# A helical minibinder against a Nostocales translational repressor

Target sequence: MSYQVQVLSTAVQQIERLNSQVQQQVMKKLEDLASNPIPEGARNLAVGENLYLVVINEYRIVYHIQEQDLLITVTKVAHSQDY

Starting binder, 93 residues: SKEVERILDELEKILMSIAPKTPEELKKLIKRLKKILRDNGITDKEVLESLEDDLEVLYDMVMADPGVSWKVGVEKIINMLRELMEEVKRRNQ

Co-folded model of the target and the binder:
Amino acid sequence: MSYQVQVLSTAVQQIERLNSQVQQQVMKKLEDLASNPIPEGARNLAVGENLYLVVINEYRIVYHIQEQDLLITVTKVAHSQDY
Amino acid sequence: SKEVERILDELEKILMSIAPKTPEELKKLIKRLKKILRDNGITDKEVLESLEDDLEVLYDMVMADPGVSWKVGVEKIINMLRELMEEVKRRNQ
């Protein structure tokens, strides 16, 4: 029942630029996604199939779900601009 | 509604006429579209953020994969905004 989480190379680079505390928060969020891929507050994005966005503090995580393969692919980790 | 369709038609025309090629062009485009929405009384944070989020992701997808169509993505964003704006309008009645 747990999803495998893989992170595309561009998203890895985005995570690596974060300070270690934020990296830990992101990694914990990814771990939570593995067992709950569509948590409360997740947004289904219109521009892709099975493409979702979740927010952690000031960061947005964009990911794709392949349900048949139990696979989550993280495509982007970016700072949120709330205005 | 006719008001929502008029606003979306304006946004769609702009989006179909320009595909941003740099992050700076994308930022200016998003700012312009948000201004159009605000000038037409659409200030709901959910609508403005959804537009920005989907456009940023569409831009990333187009830049990473030449098979991804900007125009097809724009159609999907406009359809999403239509549904969202009509729902927000109903909630505010």
């Amino acid at each position: 029942m747990s999803y495998q989480v893989q992170v595309l190379s561009t998203a890895v680079q985005q995570i690596e630029r974060l300070n270690s505390q934020v990296q830990q928060q992101v990694m914990k969020k990814l771990e939570d996604l593995a067992s709950n891929p569509i948590p409360e507050g997740a947004r289904n994005l219109a521009v892709g199939e099975n493409l979702y966005l979740v927010v952690i503090n000031e960061y947005r995580i964009v990911y794709h779900i392949q349900e048949q393969d139990l696979l989550i692919t993280v495509t982007k980790v970016a700072h949120s601009q709330d205005y | 509604s006719k008001e929502v369709e008029r606003i979306l038609d304006e946004l769609e025309k702009i989006l179909m006429s320009i595909a941003p090629k740099t992050p700076e062009e994308l930022k200016k485009l998003i700012k312009r579209l948000k201004k159009i929405l605000r000038d037409n009384g659409i200030t709901d944070k959910e609508v403005l953020e959804s537009l920005e989020d989907d456009l940023e992701v569409l831009y990333d997808m187009v830049m990473a994969d030449p098979g991804v169509s900007w125009k097809v993505g724009v159609e999907k964003i406009i359809n999403m905004l239509r549904e969202l704006m009509e729902e927000v309008k109903r909630r505010n009645q």

The target was the cytotoxic translational repressor of a toxin-antitoxin stability system from Nostocales. The site comprised a loop from R43 to V47, the strand residues L51, L53, R60, V62 and K76, and Q81, D82 and Y83 at the C-terminus. Every structure and every effect on binding described here was computed, and none was measured.

In the starting model, binder helix 3 supplied most of the contacts. Its D53, D54 and D60 formed salt bridges with basic target residues, while V57, L58 and M61 gathered around target V47. Helix 4 met target A46 and V47. Each mutant was built on the best design so far, called the current lead, and compared with it.

## Helices 3 and 4 over the target loop

The substitution I77M, in helix 4, was predicted to weaken binding. Binder I77 had rested against target V47, whereas methionine only grazed A46 and V47. Binder D54 also lost its packing on target L45 and A46 and its hydrogen bond to the V47 backbone. The stiffer, branched isoleucine may have seated the loop better, and it was kept.

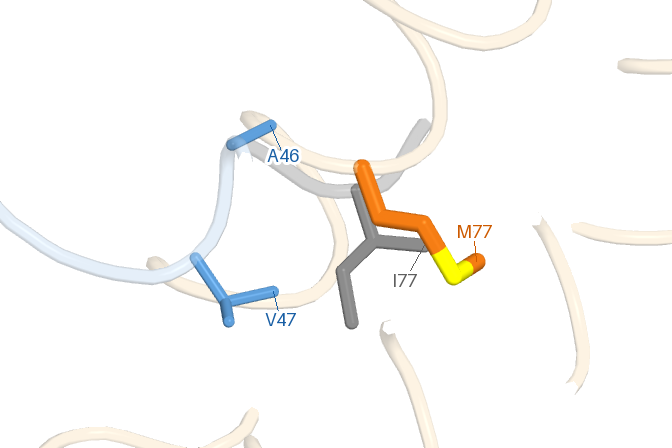
I77M beside target A46 and V47, with the old side chain in gray, the new one in orange and target residues in blue. These views use one predicted model apiece and draw its polar contacts as dashes; the discussion ignores those that don't recur across predictions.

K45N, in helix 3, left predicted binding essentially unchanged. Neither lysine nor asparagine made a lasting contact with the target, so the lost charge probably had little to act on. The current lead stayed as it was.

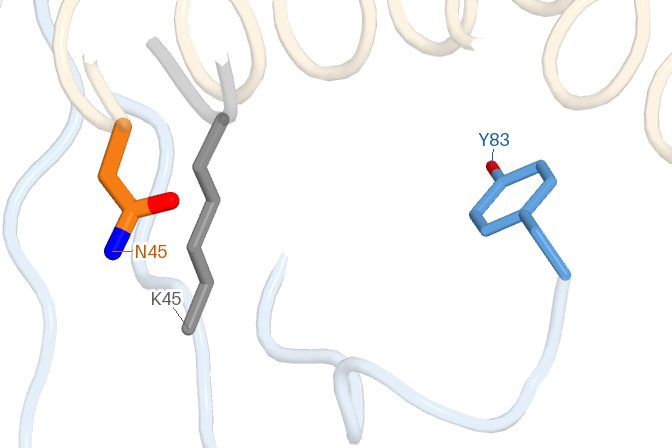
The K45N substitution, shown with target Y83.

The D54L mutant was a far poorer predicted binder. Binder D54 had paired with target R43, lain against L45, A46 and V47, and hydrogen-bonded to the backbone of A46 and V47. With leucine, the binder could not be placed reliably. Leucine is close to aspartate in size but cannot accept hydrogen bonds from backbone NH groups, a likely reason for the loss.

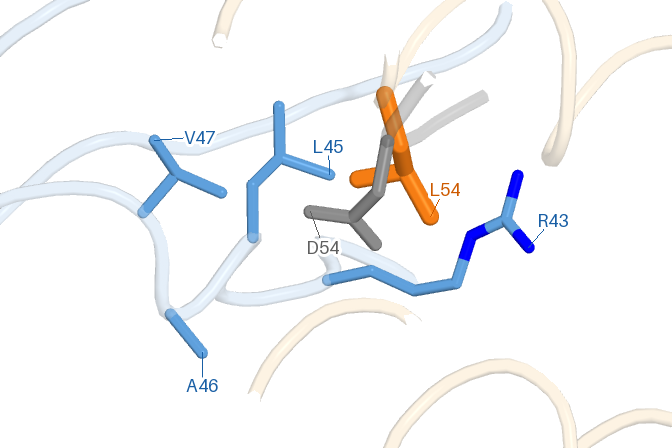
D54L with target R43, L45, A46 and V47.

D54S was also predicted to weaken binding greatly. Serine merely brushed target L45 and V47 and reproduced none of the aspartate's polar contacts. Binder D53 lost its salt bridge to target R43 and its contact with L53, and binder D60 lost its bridge to target K76. Polarity alone seemed insufficient, perhaps because serine was too short to reach the loop backbone. Aspartate stayed.

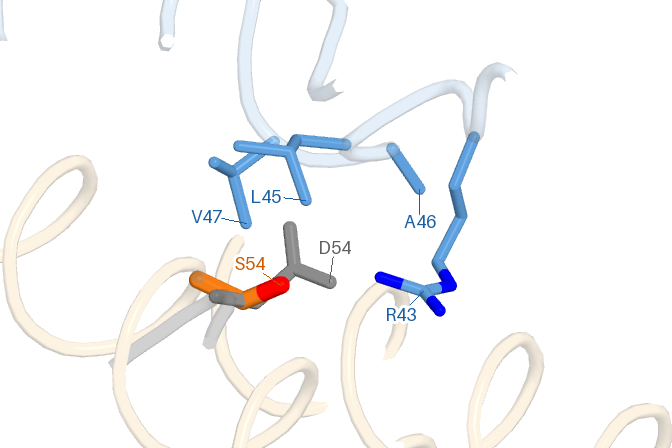
D54S with target R43 and the loop segment L45 to V47.

M80R, in helix 4, was predicted to strengthen binding. Methionine had simply leaned on target A46. Arginine kept that contact and added hydrogen bonds to target N44 and its backbone, although binder D53 stopped packing against target R60. Arginine's nonpolar stem and hydrogen-bonding tip plausibly suited a spot where a methyl group lay beside exposed polar atoms. This mutant became the current lead.

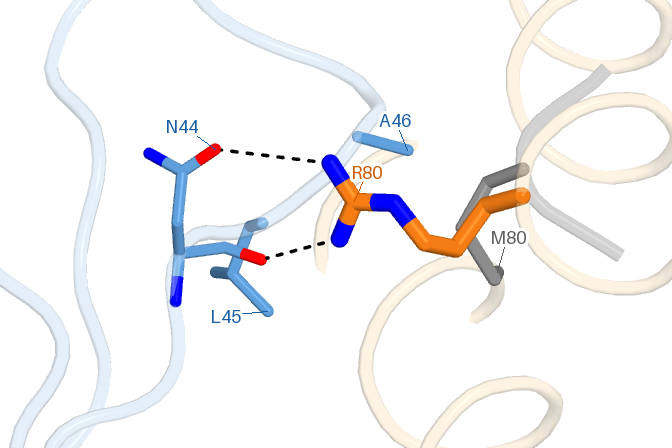
M80R with target N44, L45 and A46.

Making K76R in the binder had no appreciable effect on predicted binding. Both side chains lay against target A46, and the guanidinium group found no new partner. Either residue's stem could apparently provide this contact, and lysine was retained.

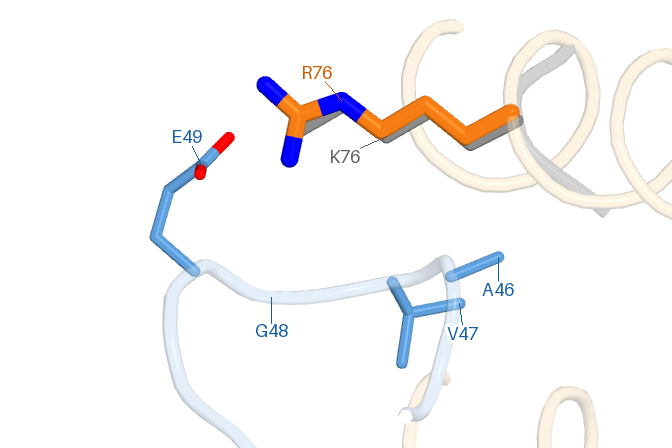
Binder K76R with target A46, V47, G48 and E49.

## The acidic face of helix 3 and its neighbors

Together, E49D and D54T gave a much poorer predicted binder. In the current lead, binder E49 only skimmed target R43. Binder D54 no longer bridged to R43, but still nestled against L45 to V47 and bonded to the loop backbone. The mutant had no dependable bound structure. Threonine, short like serine, was the likelier cause, though the pair could not separate the effects.

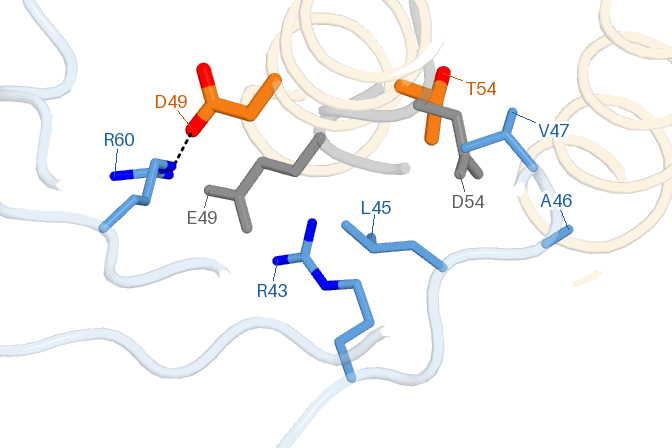
E49D and D54T with target R43, L45, A46, V47 and R60.

D54F was predicted to weaken binding sharply, and the modelling settled on no convincing complex. A phenyl ring could not replace the aspartate's hydrogen bonds to the backbone of target A46 and V47, and it may also have crowded the loop.

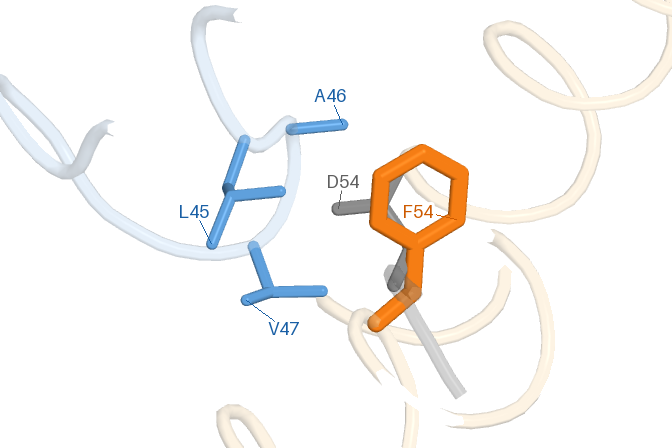
D54F with target L45, A46 and V47.

The double mutant D53F, D54W was a far poorer predicted binder, with no trustworthy placement on the target. Binder D53 had formed salt bridges with target R43 and R60 and touched L53, while D54 had held the loop backbone. The aromatic pair removed both carboxylates and added considerable bulk, so either substitution might have been enough. Neither was carried forward.

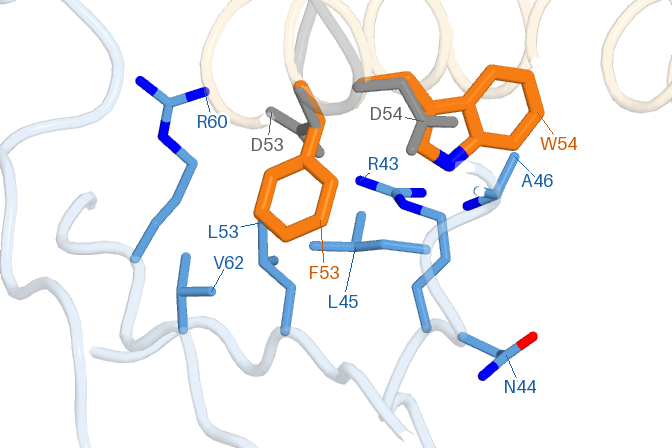
D53F and D54W laid onto the earlier design's pose, with target R43 to A46, L53, R60 and V62.

Predicted binding was about the same after E46D. Binder E46 had been in only glancing contact with target R43, and so was the shorter aspartate. With the charge preserved and little contact to lose, the length of this side chain seemed to matter little. Glutamate remained.

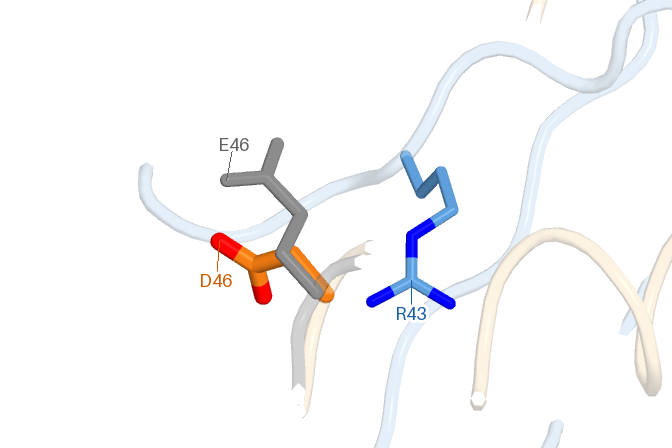
E46D with target R43.

G73F, in helix 4, was predicted to weaken binding. Glycine had scarcely reached target V47, and phenylalanine packed against it, but binder D54 lost its hydrogen bond to the V47 backbone. The ring may have nudged the loop out of position, in which case the added hydrophobic contact cost more than it returned. Glycine was kept.

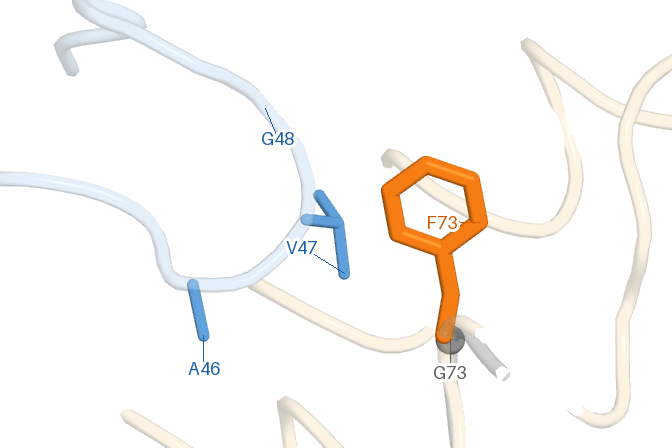
G73F with target A46, V47 and G48.

Combining D54W with R80K produced a much poorer predicted binder whose position on the target was unresolved. The pair replaced both the aspartate bonded to the backbone of target A46 and V47 and the arginine bonded to N44. The single substitutions at position 54 pointed toward tryptophan as the cause, but the effect of lysine alone remained unknown.

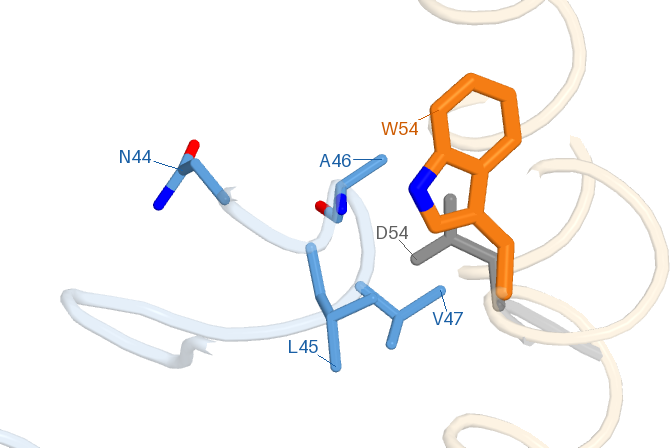
D54W laid onto the earlier design's pose, with target N44, L45, A46 and V47.

For D60Y, the prediction was a large weakening of binding. Binder D60 had formed a salt bridge with target K76, which the uncharged tyrosine hardly touched. Binder D54 again lost its hydrogen bond to the target V47 backbone. This suggested that the charge pair helped hold helix 3 in register, although tyrosine's bulk may also have contributed. D60 stayed.

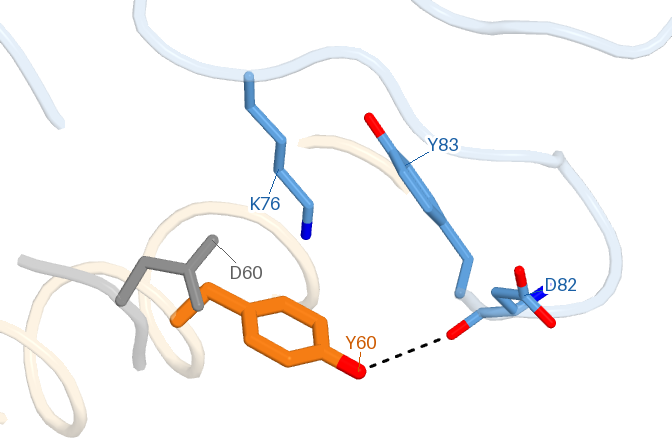
D60Y with target K76, D82 and Y83.

D54L, now made in the current lead carrying R80, was again a far poorer predicted binder and yielded no credible complex. The added hydrogen bonds to target N44 evidently could not compensate for a side chain at position 54 that was unable to bond to the loop backbone.

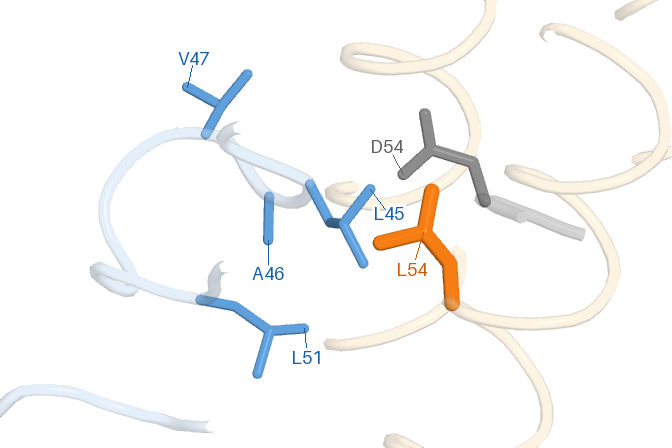
D54L with target L45, A46, V47 and L51.

## Helix 2 and the middle of helix 3

The pair P23K and D54N was predicted to strengthen binding. Position 23, in helix 2, made no sustained target contact as either proline or lysine. Binder N54 preserved the hydrogen bonds to the backbone of target A46 and V47 and the packing on L45 and V47, though not on A46. Binder E46 also gained a salt bridge with target R43.

Asparagine has nearly the shape of aspartate and retains an oxygen that accepts hydrogen bonds, so position 54 apparently needed that geometry more than a negative charge. Neither substitution was tried alone, and the gain could not be assigned to one of them. Both passed into the current lead.

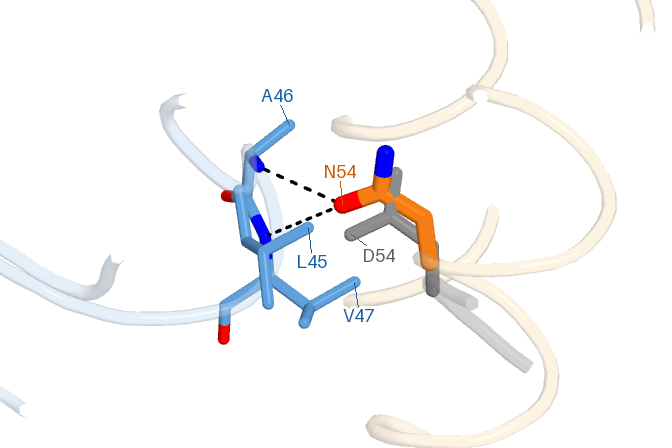
D54N with target L45, A46 and V47.

The E56W mutant was a better predicted binder and became the current lead. Both glutamate and tryptophan at this helix 3 position lay against target Y83, but an indole ring offers a tyrosine a broader nonpolar surface. Removing a negative charge near target D82 may have helped as well. Elsewhere, binder S50 regained a hydrogen bond to target R43, and binder D60 packed against target K76.

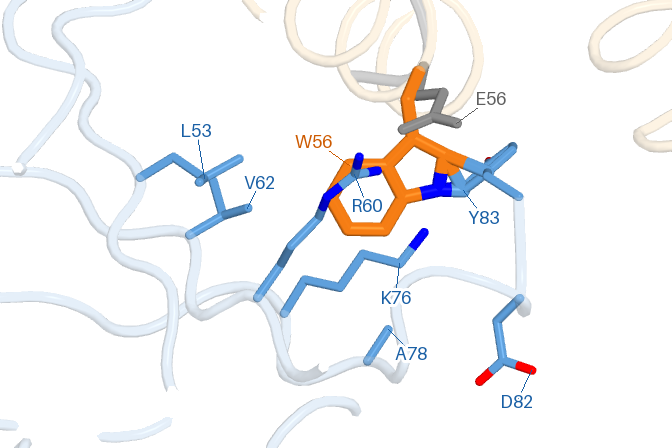
E56W with target Y83 and the surrounding L53, R60, V62, K76, A78 and D82.

L58N made little difference to predicted binding. Asparagine sat against target V47 as leucine had, so this contact did not seem to require a hydrophobic side chain. The current lead kept its leucine.

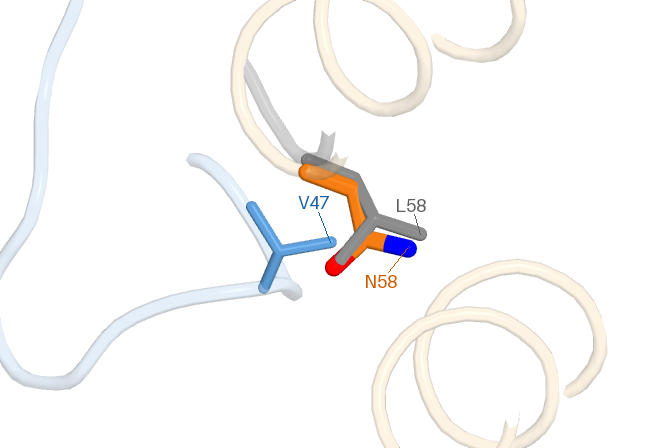
L58N with target V47.

D53N with N54P was predicted to weaken binding severely, leaving no reliable model of the complex. Asparagine at binder position 53 lacked the charge that had paired with target R43 and R60. Proline could not reproduce the bonds from N54 to the target loop backbone, and it also tends to distort helices. Their shares of the loss could not be separated, and both were discarded.

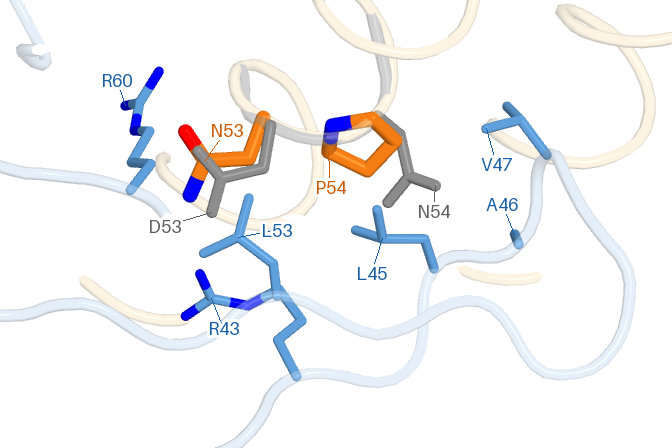
D53N and N54P laid onto the earlier design's pose, with target R43, L45 to V47, L53 and R60.

## The complete interface

The best design overall carried P23K, D54N, E56W and M80R, and was a far better predicted binder than the starting design.

Its sequence: SKEVERILDELEKILMSIAPKTKEELKKLIKRLKKILRDNGITDKEVLESLEDNLWVLYDMVMADPGVSWKVGVEKIINRLRELMEEVKRRNQ

Its interface was modelled with confidence. Binder E46, E49 and D53 all formed salt bridges with target R43, and binder K27 hydrogen-bonded to the backbone of target Q81.

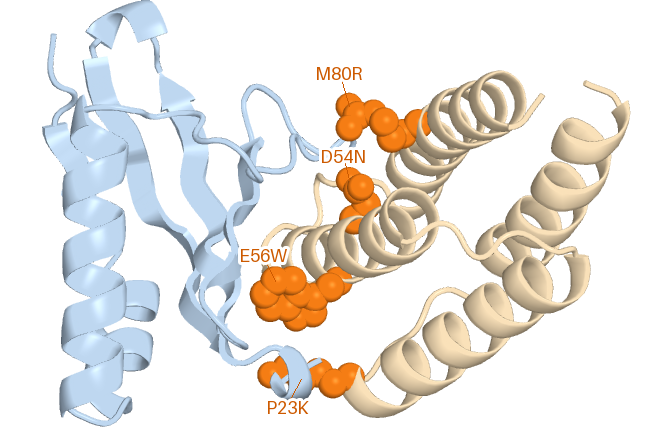
The whole final complex, with the target in pale blue, the binder in pale orange and side chains that differ from the start as orange spheres.

## What the target wants from a binder

The predictions favored, above all, asparagine or aspartate at binder position 54, reaching the backbone of target A46 and V47. Every mutant with a shorter, hydrophobic, aromatic or proline residue there was a far poorer predicted binder. Around this anchor they favored arginine at 80 for target N44 and A46, tryptophan at 56 for target Y83, and an acid at 60 for target K76. The best design also kept D53 between target R43 and R60, and V57 and M61 against target V47, though none of these was changed alone.

Near target V47, the predictions favored isoleucine over methionine at binder position 77 and glycine over phenylalanine at 73. Binder positions 45, 46, 58 and 76 tolerated the substitutions tried. The main thing to avoid was any change, even an added hydrophobic contact, that cost the hydrogen bonds to the target's loop backbone.